The binder covered a face of a phosphatidylethanolamine-binding protein from an unclassified Candidatus Dependentiae organism. This surface consists of strands bearing both hydrophobic and charged side chains, bordered by loops and a helix. The binder, a miniprotein of 73 residues, lay against it with its first and third helices.

Target sequence: MELQIDAFTSNHKDEIPKKYTCDGEEQSPGLQWGDVPSNVKSFALVMEALDVPHRSNPLVLWVVYNIPGDVRKIATNTLPKEALVGTNDLGKIGYSGPCPKPGSKHERYHIVLFALDIKLDLVPGATEYDLTRAMKGHILDTGEEVAVHERCG

Starting binder: QFDIYRAMWIIEVLYTRFLRLTDDDSEAFRKALELYNRFLELVDRGDADYEKLERIRREMRRLLREFLREQRQ

Predicted structure:
């Protein structure tokens, strides 16, 4: 699948607009995707920070699942009615925006979209770990995108 | 420049996907590891141009789709 981050896709070392970050309203980004396989029943997505200081593992910022299989786009700060939101690594049910320490350079943010052949039987607030276990054997394809952000110090 | 870095980052996240989804004795894993080692060699030698990286990224994507199909059977 081809995944695009509408709100902060970067072809250069662009800064993510403040409205998507902890310096603003922390609105979730818009996304769109194509090259979708046949028979998709639902999508899931995970956003993670790759370069958090003193962490060896990525920090999960956003978990979404049960996006309807006919959806190809989500708008800024909007999710389809049937979609469910998980618990991120900050303990929030929802989106947490990029929030690097002031003066940090070129921190990477990864979004993965999963196309699934089922609708997941998960309650709201599932973790990325719960999502990964539920998806096993049901993934038709993935789409990956990386954005870069730096926060002036 | 950014297209080169973006290609490298996508290769890394795809390889991490394989690590999370495969057993280390699968043919798909061995092929993905071989591609990842070619990627590391290109980077270490300073030979990583956009065309070479895009070929590795596309091949990594192809292997992932093949593996995902096998996992559903």

All structures and binding effects described here came from computation, and none from experiment. A script made each variant by changing the incumbent, the best binder up to that point.

## Variant 1: T16R, R20K

Binder Thr16 had no lasting target contact, and Arg20 only grazed the target's Glu48, Pro58 and Glu128. The predicted effect of changing both was positive, and this variant became the incumbent. Lys20 formed a salt bridge with target Glu128 and rested against Thr132. Arg16 lay near the like-charged target Arg108, so the lysine seemed the likelier source of the gain.

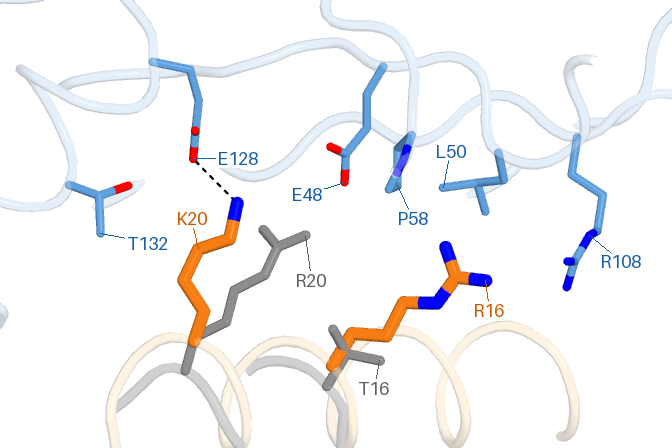
R20K and T16R near target Glu128, Thr132 and Arg108, with old side chains gray, new ones orange and target residues blue. These views use one predicted model apiece and draw its polar contacts as dashes; only those that persist from model to model count as bonds in the text.

## Variant 2: V13L, R17I

Binder Val13 touched target His110, Glu144 and Val146, while Arg17 lay across Val112 and Phe114. The changes were computed to be neutral, leaving the incumbent in place. Leu13 traded target Val146 for Val112, and Ile17 traded Phe114 for Glu144. Aliphatic side chains apparently covered this partly hydrophobic patch about as well as the originals.

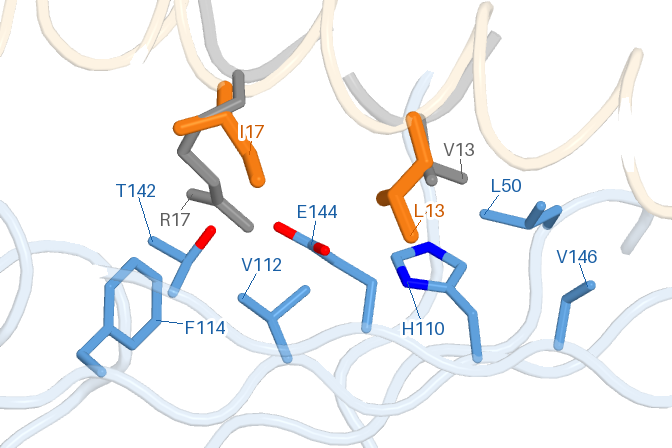
V13L and R17I beside target His110, Val112, Phe114 and Glu144.

## Variant 3: R17K, R65P, Q71H, R72E

Besides Arg17, this variant replaced Arg65, which paired with target Asp141, and Gln71, which brushed Gly137. It also replaced Arg72, which lay along target Gly137, His138 and Leu140 and hydrogen-bonded to the Ile139 backbone. The predicted effect was strongly negative. No reliable binding mode emerged; proline may have disrupted the third helix, but the four changes could not be separated.

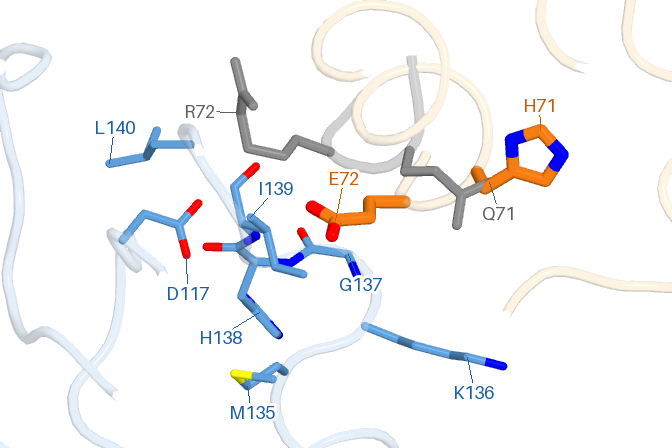
R72E and Q71H, overlaid on the earlier pose, near target Gly137, His138, Ile139 and Leu140.

## Variant 4: I10Y, V13I, L21K, L68K

Binder Ile10 rested on target Glu144 and Glu145, Val13 sat nearby, and Leu21 and Leu68 both touched target Ile139. This set was computed to be highly unfavorable. The binder could not be placed with confidence. One plausible cause was the arrival of two charged side chains beside a hydrophobic isoleucine.

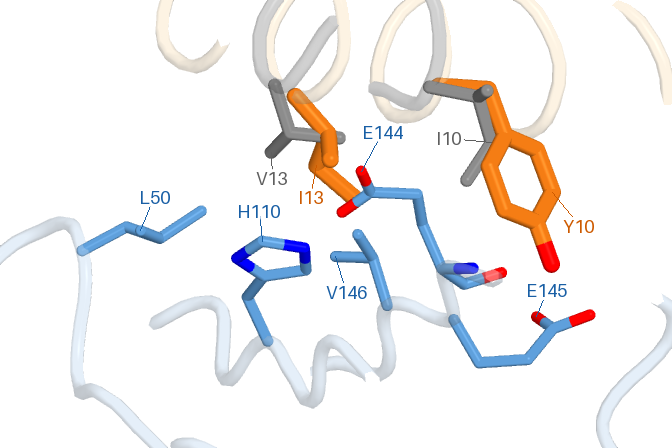
V13I and I10Y, overlaid on the earlier pose, near target His110, Glu144, Glu145 and Val146.

## Variant 5: F2M, I10K, R61Y, L68F

Binder Phe2 skimmed target His12 and Asp14, and Arg61 formed a salt bridge with Asp141 and hydrogen bonds with Thr142. Changing them along with Ile10 and Leu68 had no clear predicted effect. Tyr61 lost the bonds to target Thr142 but hydrogen-bonded to Asp141. Meanwhile Met2 met target Asp14, Lys10 paired with Glu145, and Phe68 spread over Ile139, Asp141 and Thr142. Gains and losses may have cancelled.

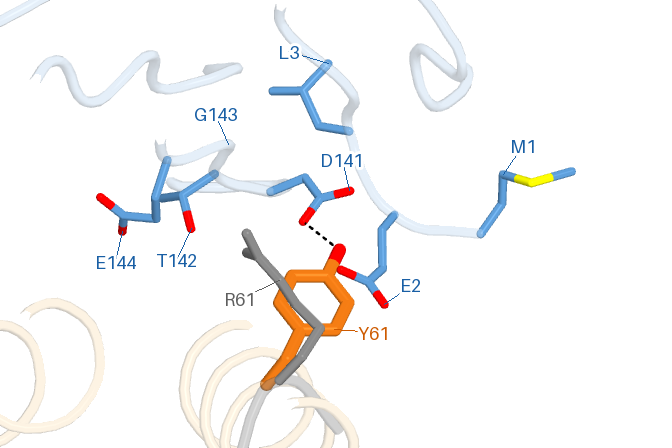
R61Y beside target Glu2, Asp141 and Thr142.

## Variant 6: E12D, R17H, R61Y, L64I

Binder Glu12 formed a salt bridge with target Arg108, and Leu64 just reached Thr142; Arg17 and Arg61 were also replaced. The combination was computed to be unfavorable. Asp12 kept the bridge, while His17 left target Phe114 and hydrogen-bonded to Glu144. Tyr61 again lost Thr142, and Ile64 made no stable contact. Since R61Y had been tolerated in variant 5, it was probably not the sole cause.

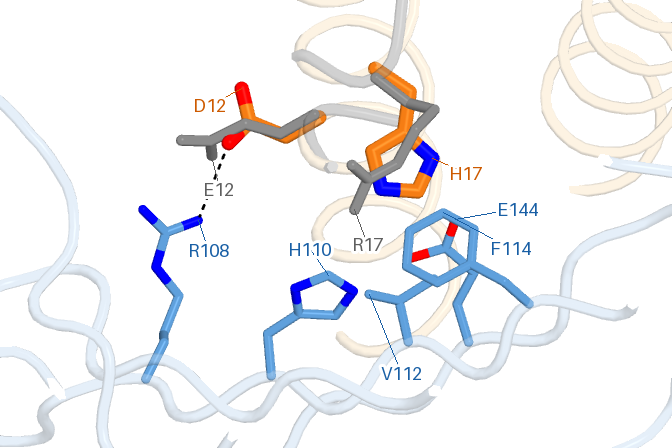
R17H and E12D near target Arg108, Val112, Phe114 and Glu144.

## Variant 7: R17Y, K20F

Aromatic rings replaced Arg17, over target Val112 and Phe114, and Lys20, the partner of target Glu128. The predicted effect was sharply negative. Tyr17 touched target Val112, Thr142 and Glu144, but Phe20 found no lasting partner, and binder Glu12 lost its bridge to Arg108. The two missing salt bridges could account for much of the decline.

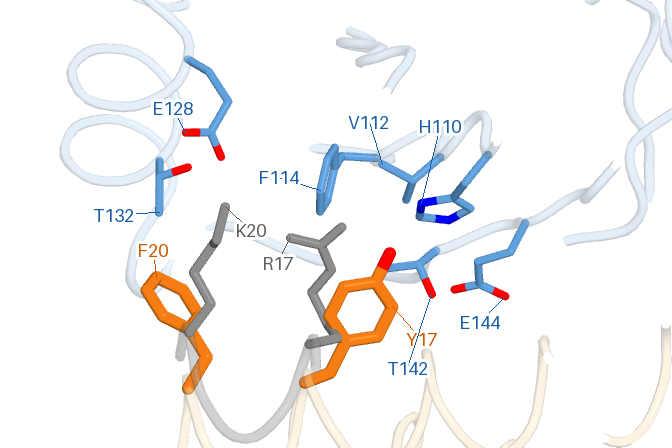
R17Y and K20F near target Val112, Phe114, Glu128 and Thr132.

## Variant 8: R6H, R65E

Binder Arg6 and Arg65 formed salt bridges with target Glu145 and Asp141, respectively. Replacing them was computed to make little difference. His6 kept a hydrogen bond to Glu145. Glu65 sat near the like-charged Asp141 but bonded to the backbone of target Met1, and binder Arg57 gained a bridge to target Glu2. Neither original bridge seemed essential.

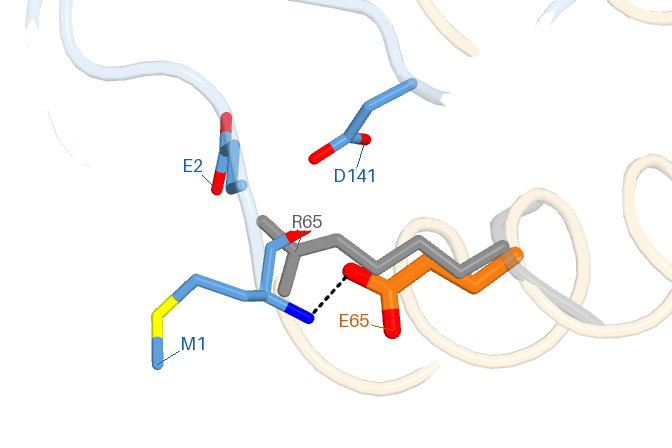
R65E beside target Met1, Glu2 and Asp141.

## Variant 9: R6Q, R17Q, L64M, Q71L

Arg6 and Arg17, which engaged target Glu145 and the Val112 patch, were changed together with the lightly contacting Leu64 and Gln71. Again the predicted effect was neutral. Gln6 hydrogen-bonded to target Glu145 and the Val146 backbone, and the other three made only glancing contacts. Arginine thus appeared dispensable at position 17.

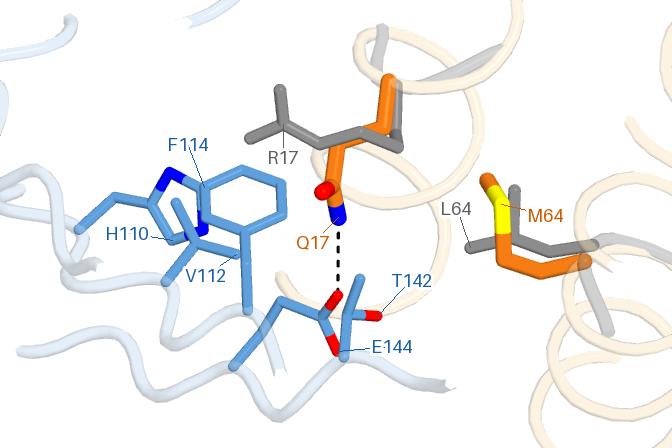
R17Q and L64M near target Val112, Phe114 and Thr142.

## Variant 10: W9Y, I10M, L14R, L68E

Binder Trp9 covered target Arg108, Val146 and Val148, Ile10 and Leu14 touched Glu144, and Leu68 touched Ile139. Their replacement was computed to be very unfavorable. Tyr9 no longer reached target Val148, Met10 shifted from Glu145 to Val146, and Glu68 put a charge against Ile139. Arg14 gained a salt bridge with target Glu144, which apparently could not offset the poorer hydrophobic fit.

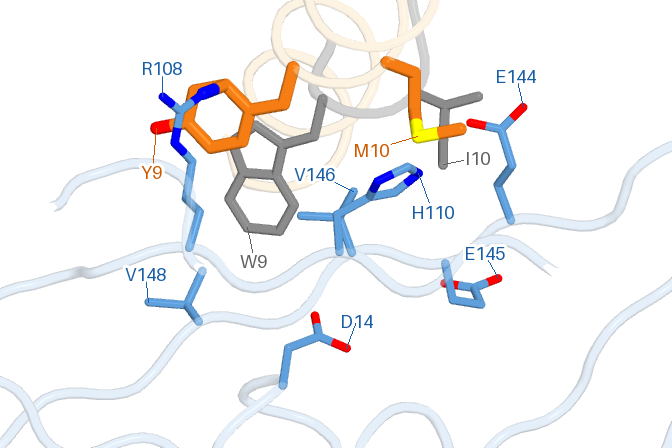
W9Y and I10M near target Arg108, Glu144, Val146 and Val148.

## Variant 11: L21F, S26N, A48Y, R61K

Binder Leu21 touched target Ile139, and Arg61 held Asp141 and Thr142; the loop residues Ser26 and Ala48 had no regular contacts. The predicted effect was negligible, and the incumbent stayed. Phe21 added contacts with target Phe114, Thr132 and Lys136, while Lys61 preserved the arginine's bonds and added a bridge to Glu144. The contacts did not explain why no gain followed.

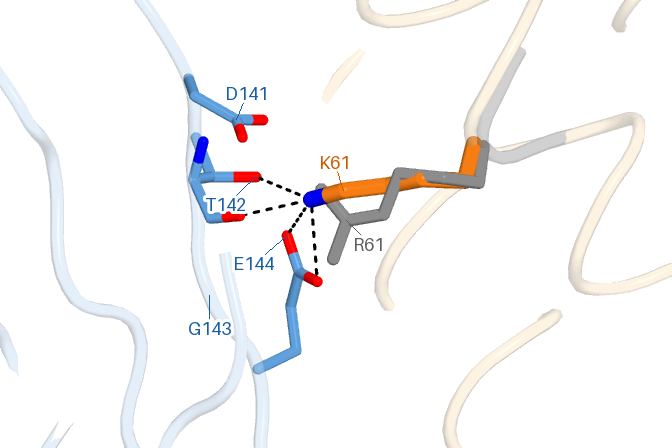
R61K beside target Asp141, Thr142 and Glu144.

## Variant 12: F2W, D24E, R61K, Q71E

Binder Phe2 and Gln71 lightly touched target Asp14 and Gly137, respectively, Asp24 had no settled contact, and Arg61 bonded to Asp141 and Thr142. These changes were computed to be favorable, and all four passed into the new incumbent. Trp2 lay against target Lys13 and Asp14, and Glu71 formed a salt bridge with Lys136. Lys61 kept the existing bonds and touched target Glu2, which also paired with binder Arg57. Because R61K had brought no evident gain in variant 11, the new contacts at the two ends of the binder were the likelier contributors.

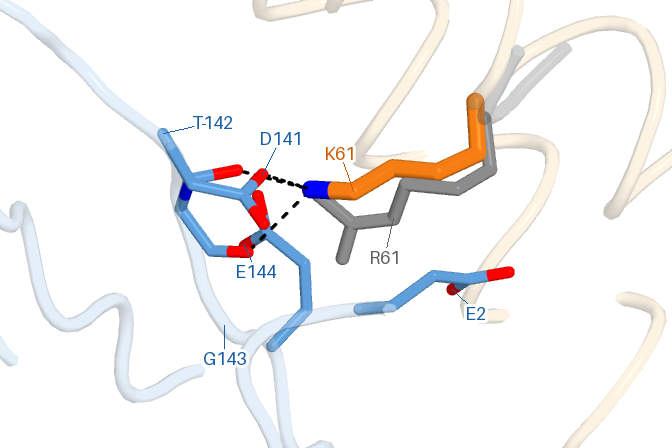
R61K beside target Glu2, Asp141 and Thr142.

## Variant 13: E71Q, R72P

Binder Glu71 paired with target Lys136, while Arg72 touched His138 and Leu140 and bonded to the Ile139 backbone. Here the predicted effect was negative. Gln71 lost the salt bridge, and Pro72, which cannot donate a hydrogen bond, only brushed target Gly137. Both losses probably loosened the hold on this loop.

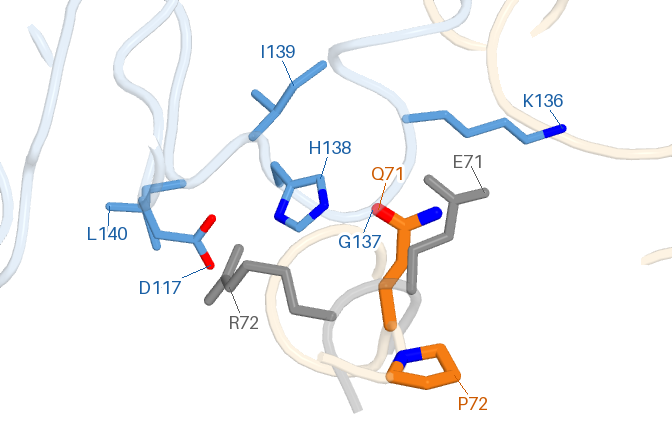
R72P and E71Q near target Lys136, Gly137, His138 and Ile139.

## Variant 14: W2R, E12G, L14I, R16Q

Binder Trp2 touched target Lys13 and Asp14, Glu12 paired with Arg108, Leu14 met Glu144, and Arg16 grazed Pro58. The variant was computed to be strongly unfavorable. Its position on the target was uncertain. Glycine removed an acid and may have destabilized the first helix, though the other changes could also have contributed.

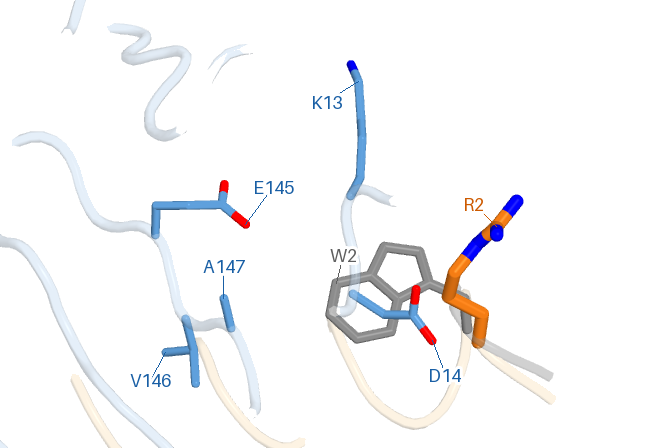
W2R, overlaid on the earlier pose, near target Lys13 and Asp14.

## Variant 15: E12K, R57N

Binder Glu12 and Arg57 formed salt bridges with target Arg108 and Glu2, respectively. Changing the pair had a negative predicted effect. Neither new residue held a contact, and binder Trp9 slipped off target Val148. Repulsion between Lys12 and Arg108 may have disturbed the neighboring tryptophan.

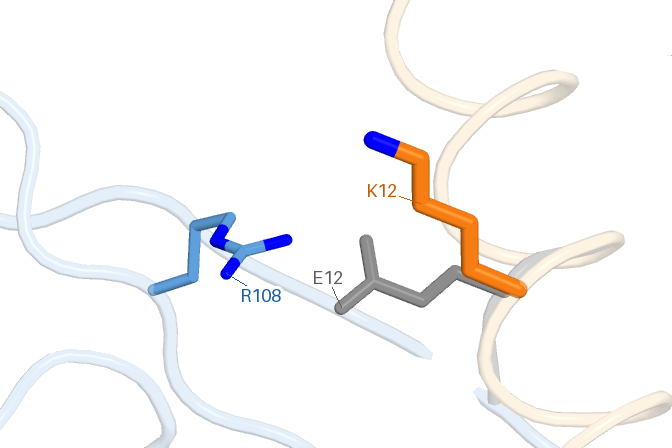
E12K near target Arg108.

## Variant 16: R17F, L64F, E71G, R72D

Binder Arg17 lay over target Val112 and Phe114, Leu64 skimmed Thr142, and Glu71 and Arg72 held the stretch from Lys136 to Leu140. The result was computed to be highly unfavorable. Phe17 added contacts with target Val46 and Glu48, and Phe64 rested against Thr142. Asp72 took over the bridge to Lys136, but the bond to the Ile139 backbone disappeared, as did several first-helix contacts. The bulky rings may have shifted the binder while its grip on the loop weakened.

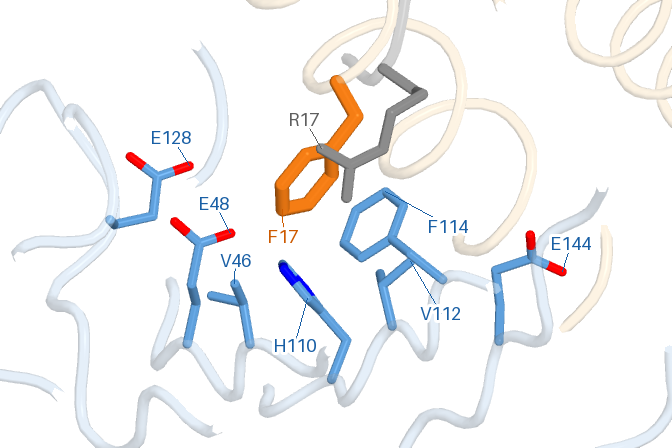
R17F near target Val46, Glu48, Val112 and Phe114.

## What the predictions favor

Variant 12 was the best design overall, with a confidently modelled interface. It differed from the start by F2W, T16R, R20K, D24E, R61K and Q71E.

Final binder: QWDIYRAMWIIEVLYRRFLKLTDEDSEAFRKALELYNRFLELVDRGDADYEKLERIRREMKRLLREFLREERQ

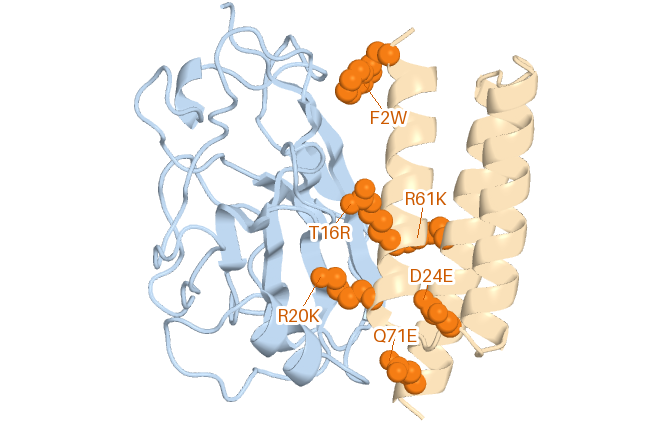
The final complex, with the target pale blue, the binder pale orange and the changed side chains as orange spheres.

Because changes always came in groups, preferences at single positions remained inferences. The predictions favored a hydrophobic center: Trp9 over target Val146 and Val148, aliphatic residues at binder positions 13 and 14, and leucine or phenylalanine at 68 against target Ile139. Around it they favored Glu12 opposite target Arg108, Lys20 opposite Glu128, Glu71 opposite Lys136, and Arg72 along the Ile139 backbone. Lysine or arginine suited position 61, beside target Asp141 and Thr142, and tryptophan suited position 2, beside Lys13 and Asp14. Binder positions 6 and 65 tolerated other polar residues.

The features to avoid were those found only in variants predicted to bind less well: a charge at binder position 68, a ring at 17, proline or glycine within the contact helices, and replacement of Glu12 or Arg72.